# Designing a nanobody against tubulin-specific chaperone A

The target is tubulin-specific chaperone A from Endopterygota.

Target sequence: MADPRIKQITIKTGVVKRLAKEKTVYKKEVTNEQNRLEKFKAQGADSHVISKQEEVIQECLMMVPDCQR

Starting nanobody, numbered sequentially like the target: QVQLVESGGGLVQAGDSLRLACAASGITISTSNIGWFRQAPGKEREYIARILAISGNTYYADSVKGRYTISRDNAKNTAYLQMNSLKPEDTANYYCAARDLGRYSGGYGGFAYWGQGTQVTVSS

Backbone model:
């Protein structure tokens, strides 16, 4: 069995690299949906449309790492 | 105990279509974010698609946009990935992943549960 400390470092490094790439995607999705919300507001969308878009933004935010609430 | 089991992989020719299924137990697909990823040998895992729990909105990576469709069948507690116009570059192990609404990830984000993968091989 390989050195457990080396194995753990390798696993954590892979997770960090993967999360960094995926974090960029998740953040982009949040930004896109936030921009969509602003477009709805500028168009005078009713409160139901606004509330549903806010829920979409919250679902997207749950995928983003919590360190920057 | 949550399990995600992928199926539907196989060997196909370029231009073919294939539908992958992700059967879930221990979580409810209709209240979960569901995603598909793929990993080819020697490459990093690639995010492909996601479907939101409440809205049903979908997102796709540029590499598969227009060719792949993510969907779900809530009655079967199963998510799907329809893959059309397959290319040799699509050869990979395909994984489904899930994160139920309200589950806290410990601050790391991303999906909490992962399947074992199903192999898709596209020959020229």
């Amino acid at each position: 069995m390989a050195d457990p400390r080396i194995k753990q470092i390798t696993i954590k490094t892979g997770v960090v690299k993967r999360l960094a790439k995926e974090k960029t995607v998740y953040k982009k999705e949040v930004t896109n949906e936030q921009n969509r919300l602003e477009k709805f507001k500028a168009q005078g969308a009713d409160s139901h449309v606004i509330s549903k878009q806010e829920e979409v933004i919250q679902e997207c935010l749950m995928m983003v790492p919590d360190c920057q609430r | 105990q949550v399990q995600l089991v992928e199926s539907g992989g196989g060997l196909v020719q370029a231009g073919d279509s294939l539908r992958l299924a992700c059967a879930a137990s221990g979580i409810t697909i209709s209240t979960s974010n569901i995603g598909w990823f793929r990993q080819a040998p020697g490459k990093e895992r690639e995010y492909i698609a996601r479907i939101l729990a409440i809205s049903g909105n979908t997102y796709y990576a540029d590499s598969v946009k227009g060719r792949y469709t993510i969907s779900r069948d809530n009655a079967k507690n199963t998510a799907y990935l329809q893959m059309n116009s397959l290319k040799p570059e699509d050869t990979a192990n395909y994984y489904c992943a899930a994160r139920d609404l309200g589950r806290y990830s410990g601050g790391y984000g991303g999906f909490a549960y992962w399947g074992q993968g199903t192999q898709v091989t596209v020959s020229s």

All structures and binding effects here are computed predictions, not measurements.

1. Does Y59L retain, exceed, or fall short of the starting design's binding? It is predicted to fall far short. The binder's Tyr59, in CDR2, lies against the target's Glu29, Glu33 and Cys60 and hydrogen-bonds to Glu33. Leucine has neither the flat ring nor the hydroxyl, and with it the nanobody finds no reliable placement. Either loss could be responsible.

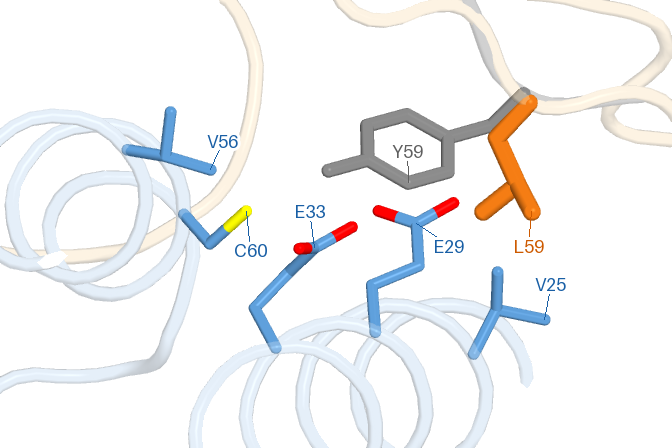
Y59L laid onto the earlier pose near the target's Glu29, Glu33 and Cys60, with the old side chain gray, the new one orange and target residues blue. Here and below, any dashes link polar atoms that lie close in one sampled model; only those that persist from model to model count as bonds in the text.

2. Is D100I a good idea or a bad idea for binding? A bad idea, as predicted binding drops. The binder's Asp100, in CDR3, only grazes the target's Met62, yet the isoleucine variant cannot be placed with confidence. So faint a contact doesn't explain the result.

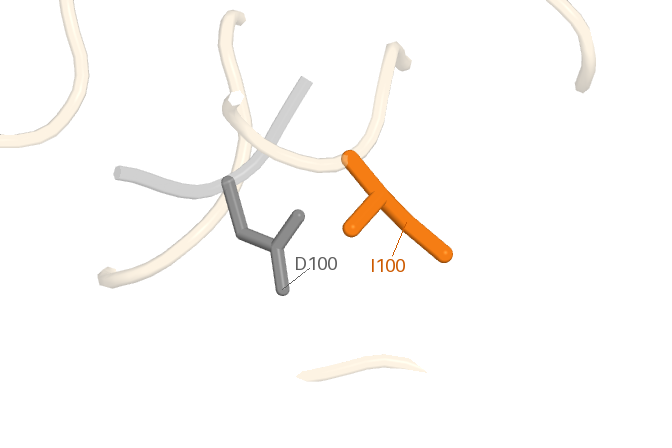
D100I, with no target residue close enough to be drawn.

3. Is there any binding penalty from R99I? Yes, a penalty is predicted. The binder's Arg99, also in CDR3, rests on the target's Met62 and hydrogen-bonds to its backbone. Isoleucine is shorter and its side chain cannot donate a hydrogen bond, which may be why no dependable complex emerges.

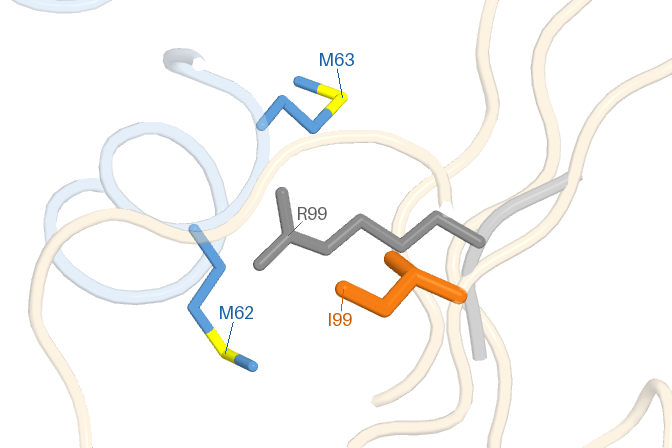
R99I beside the target's Met62 and Met63.

4. Does D100E leave binding increased, decreased, or unchanged? Decreased, by prediction. Glutamate keeps the charge of the binder's Asp100 and adds just one carbon, but the pose again becomes uncertain. Since isoleucine also fares worse, aspartate's exact size and shape may help organize CDR3, though its marginal contact with the target cannot establish that.

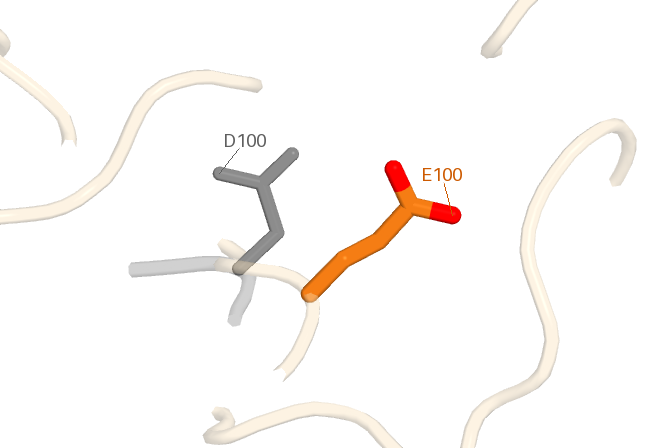
D100E, with no target residue near enough to appear.

5. Will Y59W match, beat, or trail the running best? It trails badly in predicted binding, with no convincing pose. Tryptophan is aromatic like the binder's Tyr59, but it is bulkier and lacks the hydroxyl that can reach the target's Glu33. Taken with the leucine result, this suggests that the site needs tyrosine's particular combination of ring and polar tip.

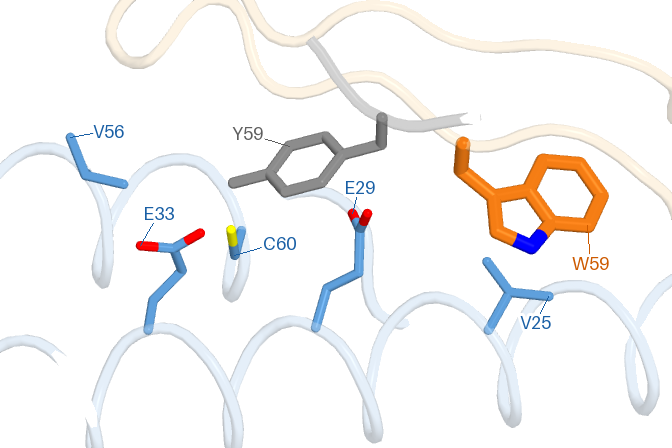
Y59W among the target's Val25, Glu29, Glu33, Val56 and Cys60.

6. How about G102D, good or bad for binding? Bad; the computed affinity falls. The binder's Gly102, in CDR3, hardly reaches the target's Met62, and the aspartate variant has no trustworthy placement. The contacts offer little explanation. The loop may need glycine's flexibility, or an added negative charge may be unwelcome near this acid-rich surface.

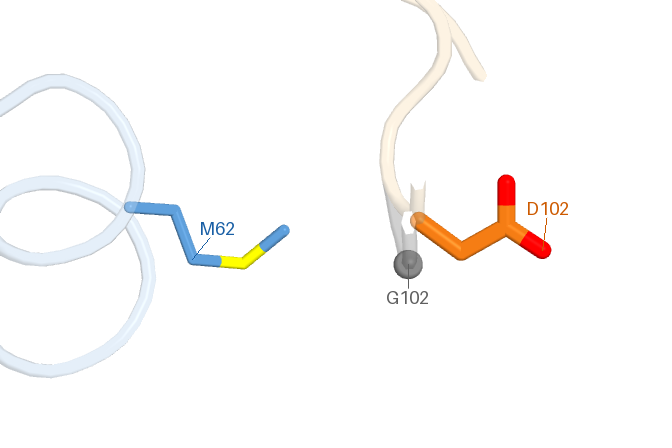
G102D next to the target's Met62.

7. Does R50M cost any binding? Yes, it is predicted to. The binder's Arg50, in CDR2, forms a salt bridge with the target's Glu29 and leans on Met63. Methionine offers a long, flexible chain for packing but has no charge to pair with the glutamate. The pose becomes unreliable, which suggests that packing alone is not enough here.

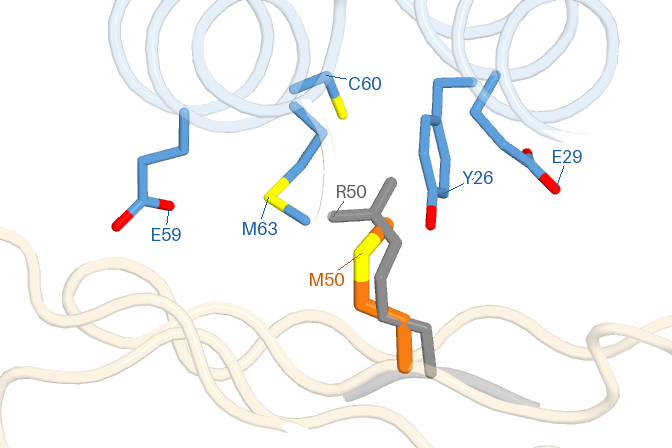
R50M with the target's Tyr26, Glu29, Glu59, Cys60 and Met63.

8. Is binding higher, lower, or the same with G109W? Higher, in the prediction. The binder's Gly109, in CDR3, only skims the target from Met62 to Pro65. Tryptophan sits on a different patch, against the target's Lys21, Glu22, Val25 and Tyr26, with backbone hydrogen bonds to Glu22 and Tyr26. Covering this helical surface with a broad ring plausibly drives the gain.

Other contacts adjust too. The binder's Arg50, Leu52 and Ile54 gain packing against the target's Tyr26, Cys60 and Glu55, respectively. Its framework Arg45 loses a salt bridge to the target's Glu22, but also escapes close contact with the like-charged Arg18. G109W is carried forward.

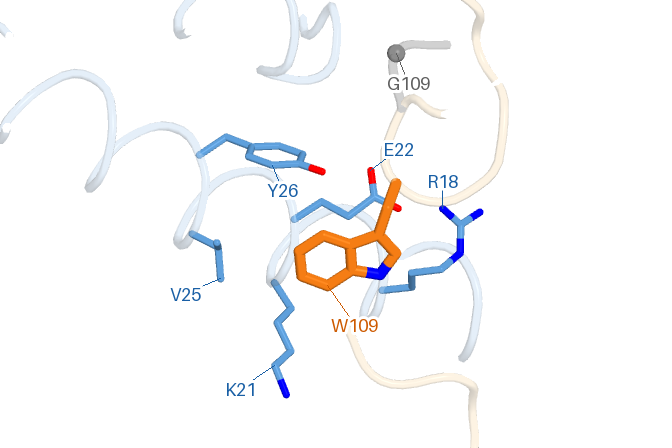
G109W against the target's Arg18, Lys21, Glu22, Val25 and Tyr26, with the old binder laid onto the new pose.

9. Does S55H retain, exceed, or fall short of the running best's binding? It is predicted to exceed it. The binder's Ser55, in CDR2, just brushes the target's Val56 and Glu59. Histidine packs against the target's Glu55 and Val56, hydrogen-bonds to Glu55 and makes a backbone hydrogen bond with Glu59. A polar ring seems well suited to a patch that mixes acids with a small hydrophobic side chain.

Nearby, the binder's Asn57 settles onto the target's Val56. The binder's Asn33 and Leu101 lose contacts with the target's Glu59, and Ile54 lets go of Glu55. S55H joins G109W in the running best.

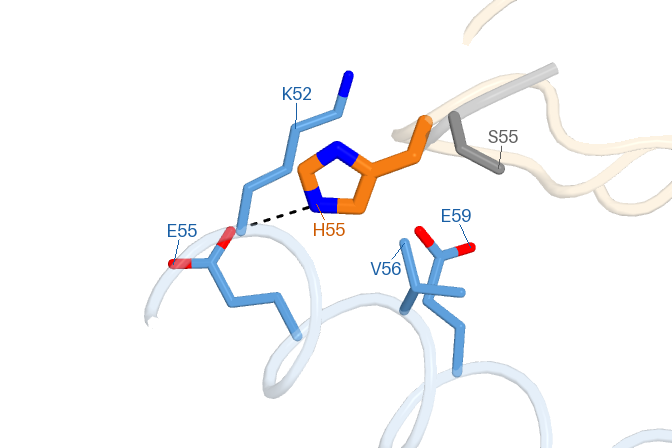
S55H beside the target's Lys52, Glu55, Val56 and Glu59.

10. Is N57L a good move or a bad one for binding? A bad one, with predicted affinity down. The binder's Asn57, in CDR2, touches the target's Val56 and hydrogen-bonds to Glu33. Leucine keeps the packing but cannot make that bond, and a nonpolar group is probably a poorer neighbor for the acid. The binder's Asn33 regains its hydrogen bond to the target's Glu59, apparently without making up the difference.

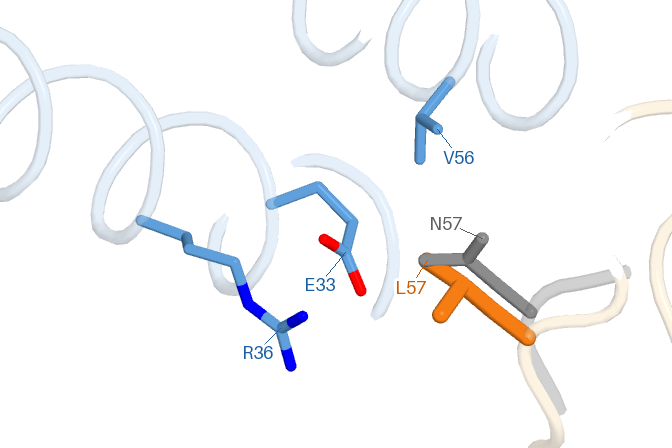
N57L near the target's Glu33, Arg36 and Val56.

11. Any binding penalty from F111I? Yes, a large one is predicted. The binder's Phe111, in CDR3, presses against the target's Met63, and aromatic rings often pair well with methionine. Isoleucine is also hydrophobic, but smaller and branched, and it leaves no credible pose. The ring's shape seems to matter, whether for meeting Met63 or for supporting the loop.

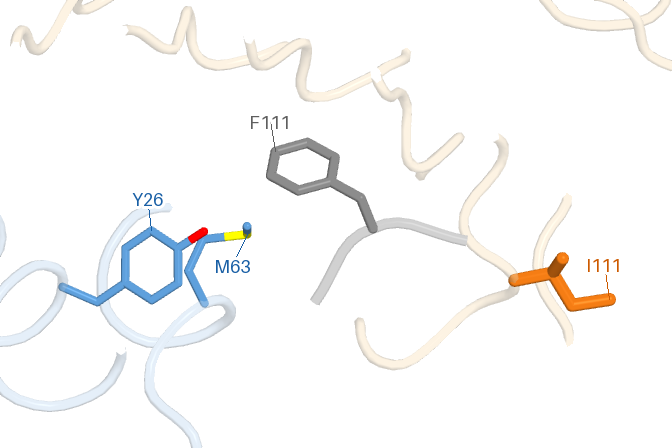
F111I laid onto the earlier pose, near the target's Tyr26 and Met63.

12. Does Y108P increase binding, decrease it, or leave it unchanged? Predicted binding is essentially unchanged. The binder's Tyr108, in CDR3, lies against the target's Arg18, whereas proline makes only glancing contact with Arg18 and Glu22. Meanwhile, the binder's Asn33 and Leu101 recover contacts with the target's Glu59, and its His55 stops packing against the target's Glu55. The Arg18 contact looks dispensable, or at least easy to offset. The running best keeps Tyr108.

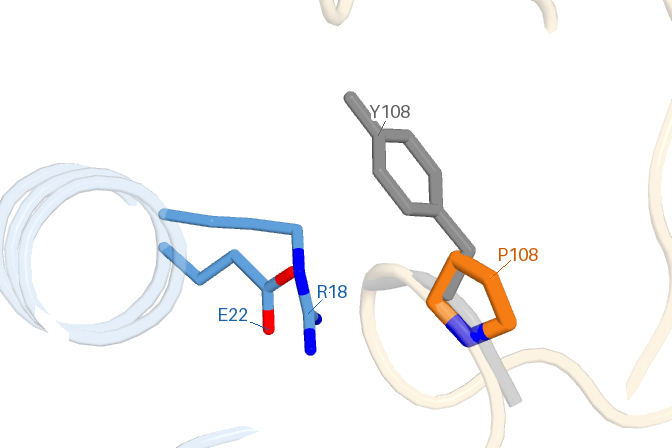
Y108P beside the target's Arg18 and Glu22.

13. Does R99D keep, surpass, or fall below the binding of the running best? It falls far below, by prediction. The binder's Arg99 still hydrogen-bonds to the backbone of the target's Met62 and now rests on Met63. Aspartate forms a salt bridge with the target's Arg36, but in a different pose altogether, so this is no addition to the existing interface. Like isoleucine, it lacks arginine's reach and hydrogen-bond donors, and reversing the charge probably adds to the damage.

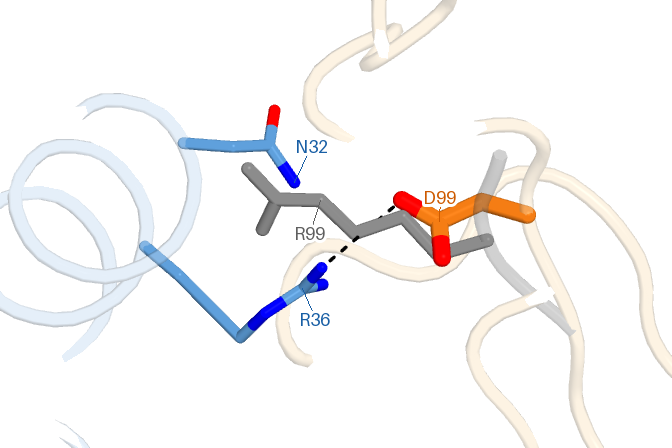
R99D near the target's Asn32 and Arg36, with the old binder laid onto the new pose.

14. What about R50E, good idea or bad? Bad, as computed binding drops sharply and no clear pose remains. The binder's Arg50 lies against the target's Tyr26 and Met63 while pairing with Glu29. Glutamate would put a negative charge opposite that acid. Methionine removes the attraction, and this mutation likely turns it into repulsion.

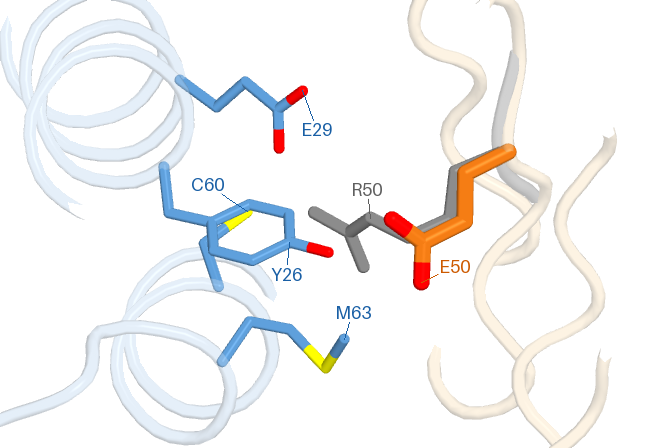
R50E laid onto the earlier pose, with the target's Tyr26, Glu29, Cys60 and Met63.

15. Does R50K bring any binding penalty? None; the prediction is a bonus. Lysine preserves the binder's salt bridge to the target's Glu29 and its packing against Met63. The contact with the target's Tyr26 goes, as does the hydrogen bond from the binder's Asn57 to the target's Glu33, so that bond is evidently not essential.

Across the residues tried at binder position 50, positive charge separates those that do well from those that don't. The contacts don't explain why lysine beats arginine, though its slimmer tip may fit more easily. R50K is carried forward with S55H and G109W.

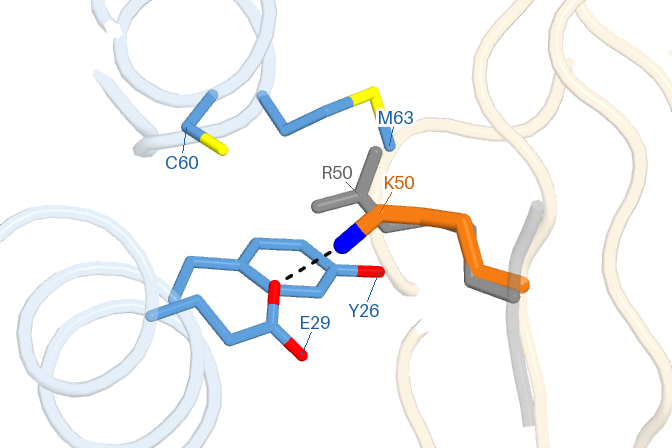
R50K with the target's Tyr26, Glu29, Cys60 and Met63.

16. Is binding increased, decreased, or unchanged by H55Y? About unchanged, as modelled. The binder's His55 now packs against the target's Lys52 and Val56 and hydrogen-bonds to Glu55. Tyrosine preserves all of this and adds packing against Glu55, but loses the backbone hydrogen bond with the target's Glu59. Either polar ring appears to serve, and the running best keeps histidine.

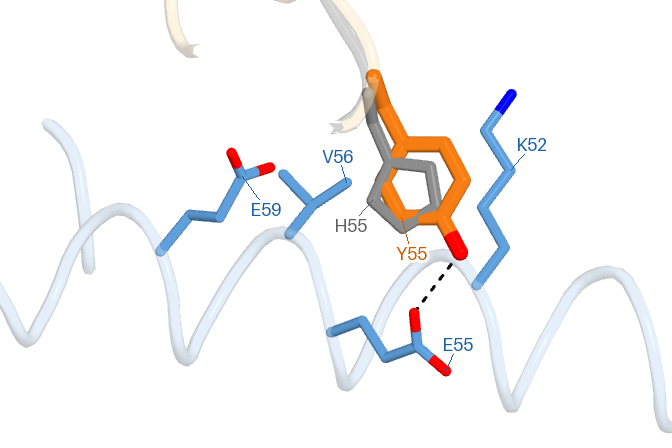
H55Y beside the target's Lys52, Glu55, Val56 and Glu59.

17. Will I54Y equal, exceed, or fall short of the running best? It falls far short in predicted binding. The binder's Ile54, in CDR2, sits against the target's Glu59 and makes a backbone hydrogen bond with it. Tyrosine lies against the target's Lys52 and Glu55 instead, and the whole pose shifts.

The binder's Leu52 picks up the target's Glu33 and Val56, and its His55 reaches the target's Phe40. But the binder's framework Tyr47 loses its packing on the target's Val25 and Tyr26 and its hydrogen bond to Glu29. The larger ring seems to gain local contacts by dislodging more valuable ones.

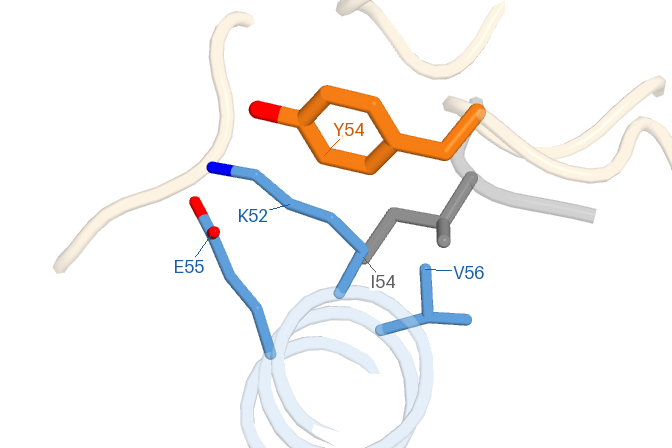
I54Y near the target's Lys52, Glu55 and Val56, with the old binder laid onto the new pose.

18. Is N33D good or bad for binding? Bad, with a steep predicted loss and no reliable placement. The binder's Asn33, in CDR1, is only in light contact with the target's Glu59 and Met63, although it hydrogen-bonds to Glu59 in some earlier variants. Aspartate is nearly the same size but swaps a hydrogen-bond donor for a negative charge, so repulsion from Glu59 is a likely cause.

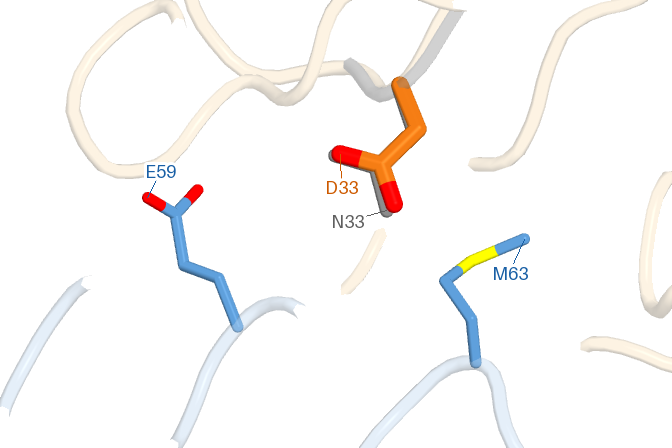
N33D laid onto the earlier pose, beside the target's Glu59 and Met63.

The best design overall carries R50K/S55H/G109W. It is predicted to bind far better than the starting nanobody, with moderate confidence in the modelled interface.

Final sequence: QVQLVESGGGLVQAGDSLRLACAASGITISTSNIGWFRQAPGKEREYIAKILAIHGNTYYADSVKGRYTISRDNAKNTAYLQMNSLKPEDTANYYCAARDLGRYSGGYWGFAYWGQGTQVTVSS

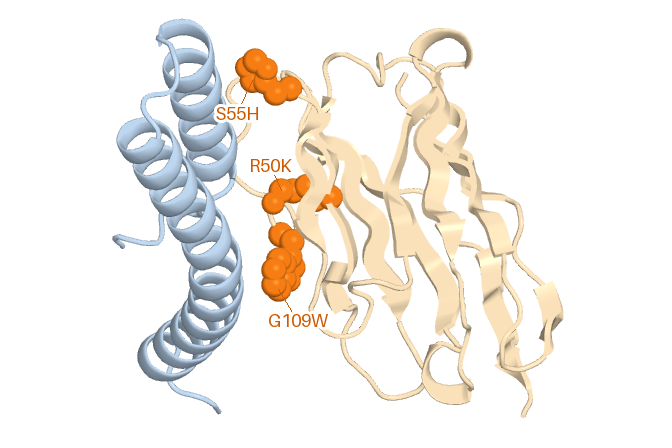
The final complex, with the target pale blue, the binder pale orange and the side chains that differ from the start shown as orange spheres.

On this helical, glutamate-rich target, the predictions favor a binder that combines aromatic packing with positive or polar partners for the acids. Binder position 50 needs a positive charge for the target's Glu29, preferably lysine. Position 59 favors tyrosine against the target's Glu33, position 109 tryptophan across Lys21 to Tyr26, and position 111 phenylalanine on Met63. Position 55 takes a polar ring, histidine or tyrosine, over the target's Glu55 and Val56.

The predictions also favor keeping the binder's Arg99 for the backbone of the target's Met62, Ile54 against Glu59, and Asn57 beside Val56. The binder's Tyr47, never mutated here, appears to anchor the framework. Its Asp100 and Gly102 are best left alone despite their faint contacts, while position 108 tolerates proline. The changes to avoid are negative charges at binder positions 33, 50, 99 and 102, a bulky ring at 54, and purely hydrophobic replacements for side chains that make hydrogen bonds or salt bridges with the target.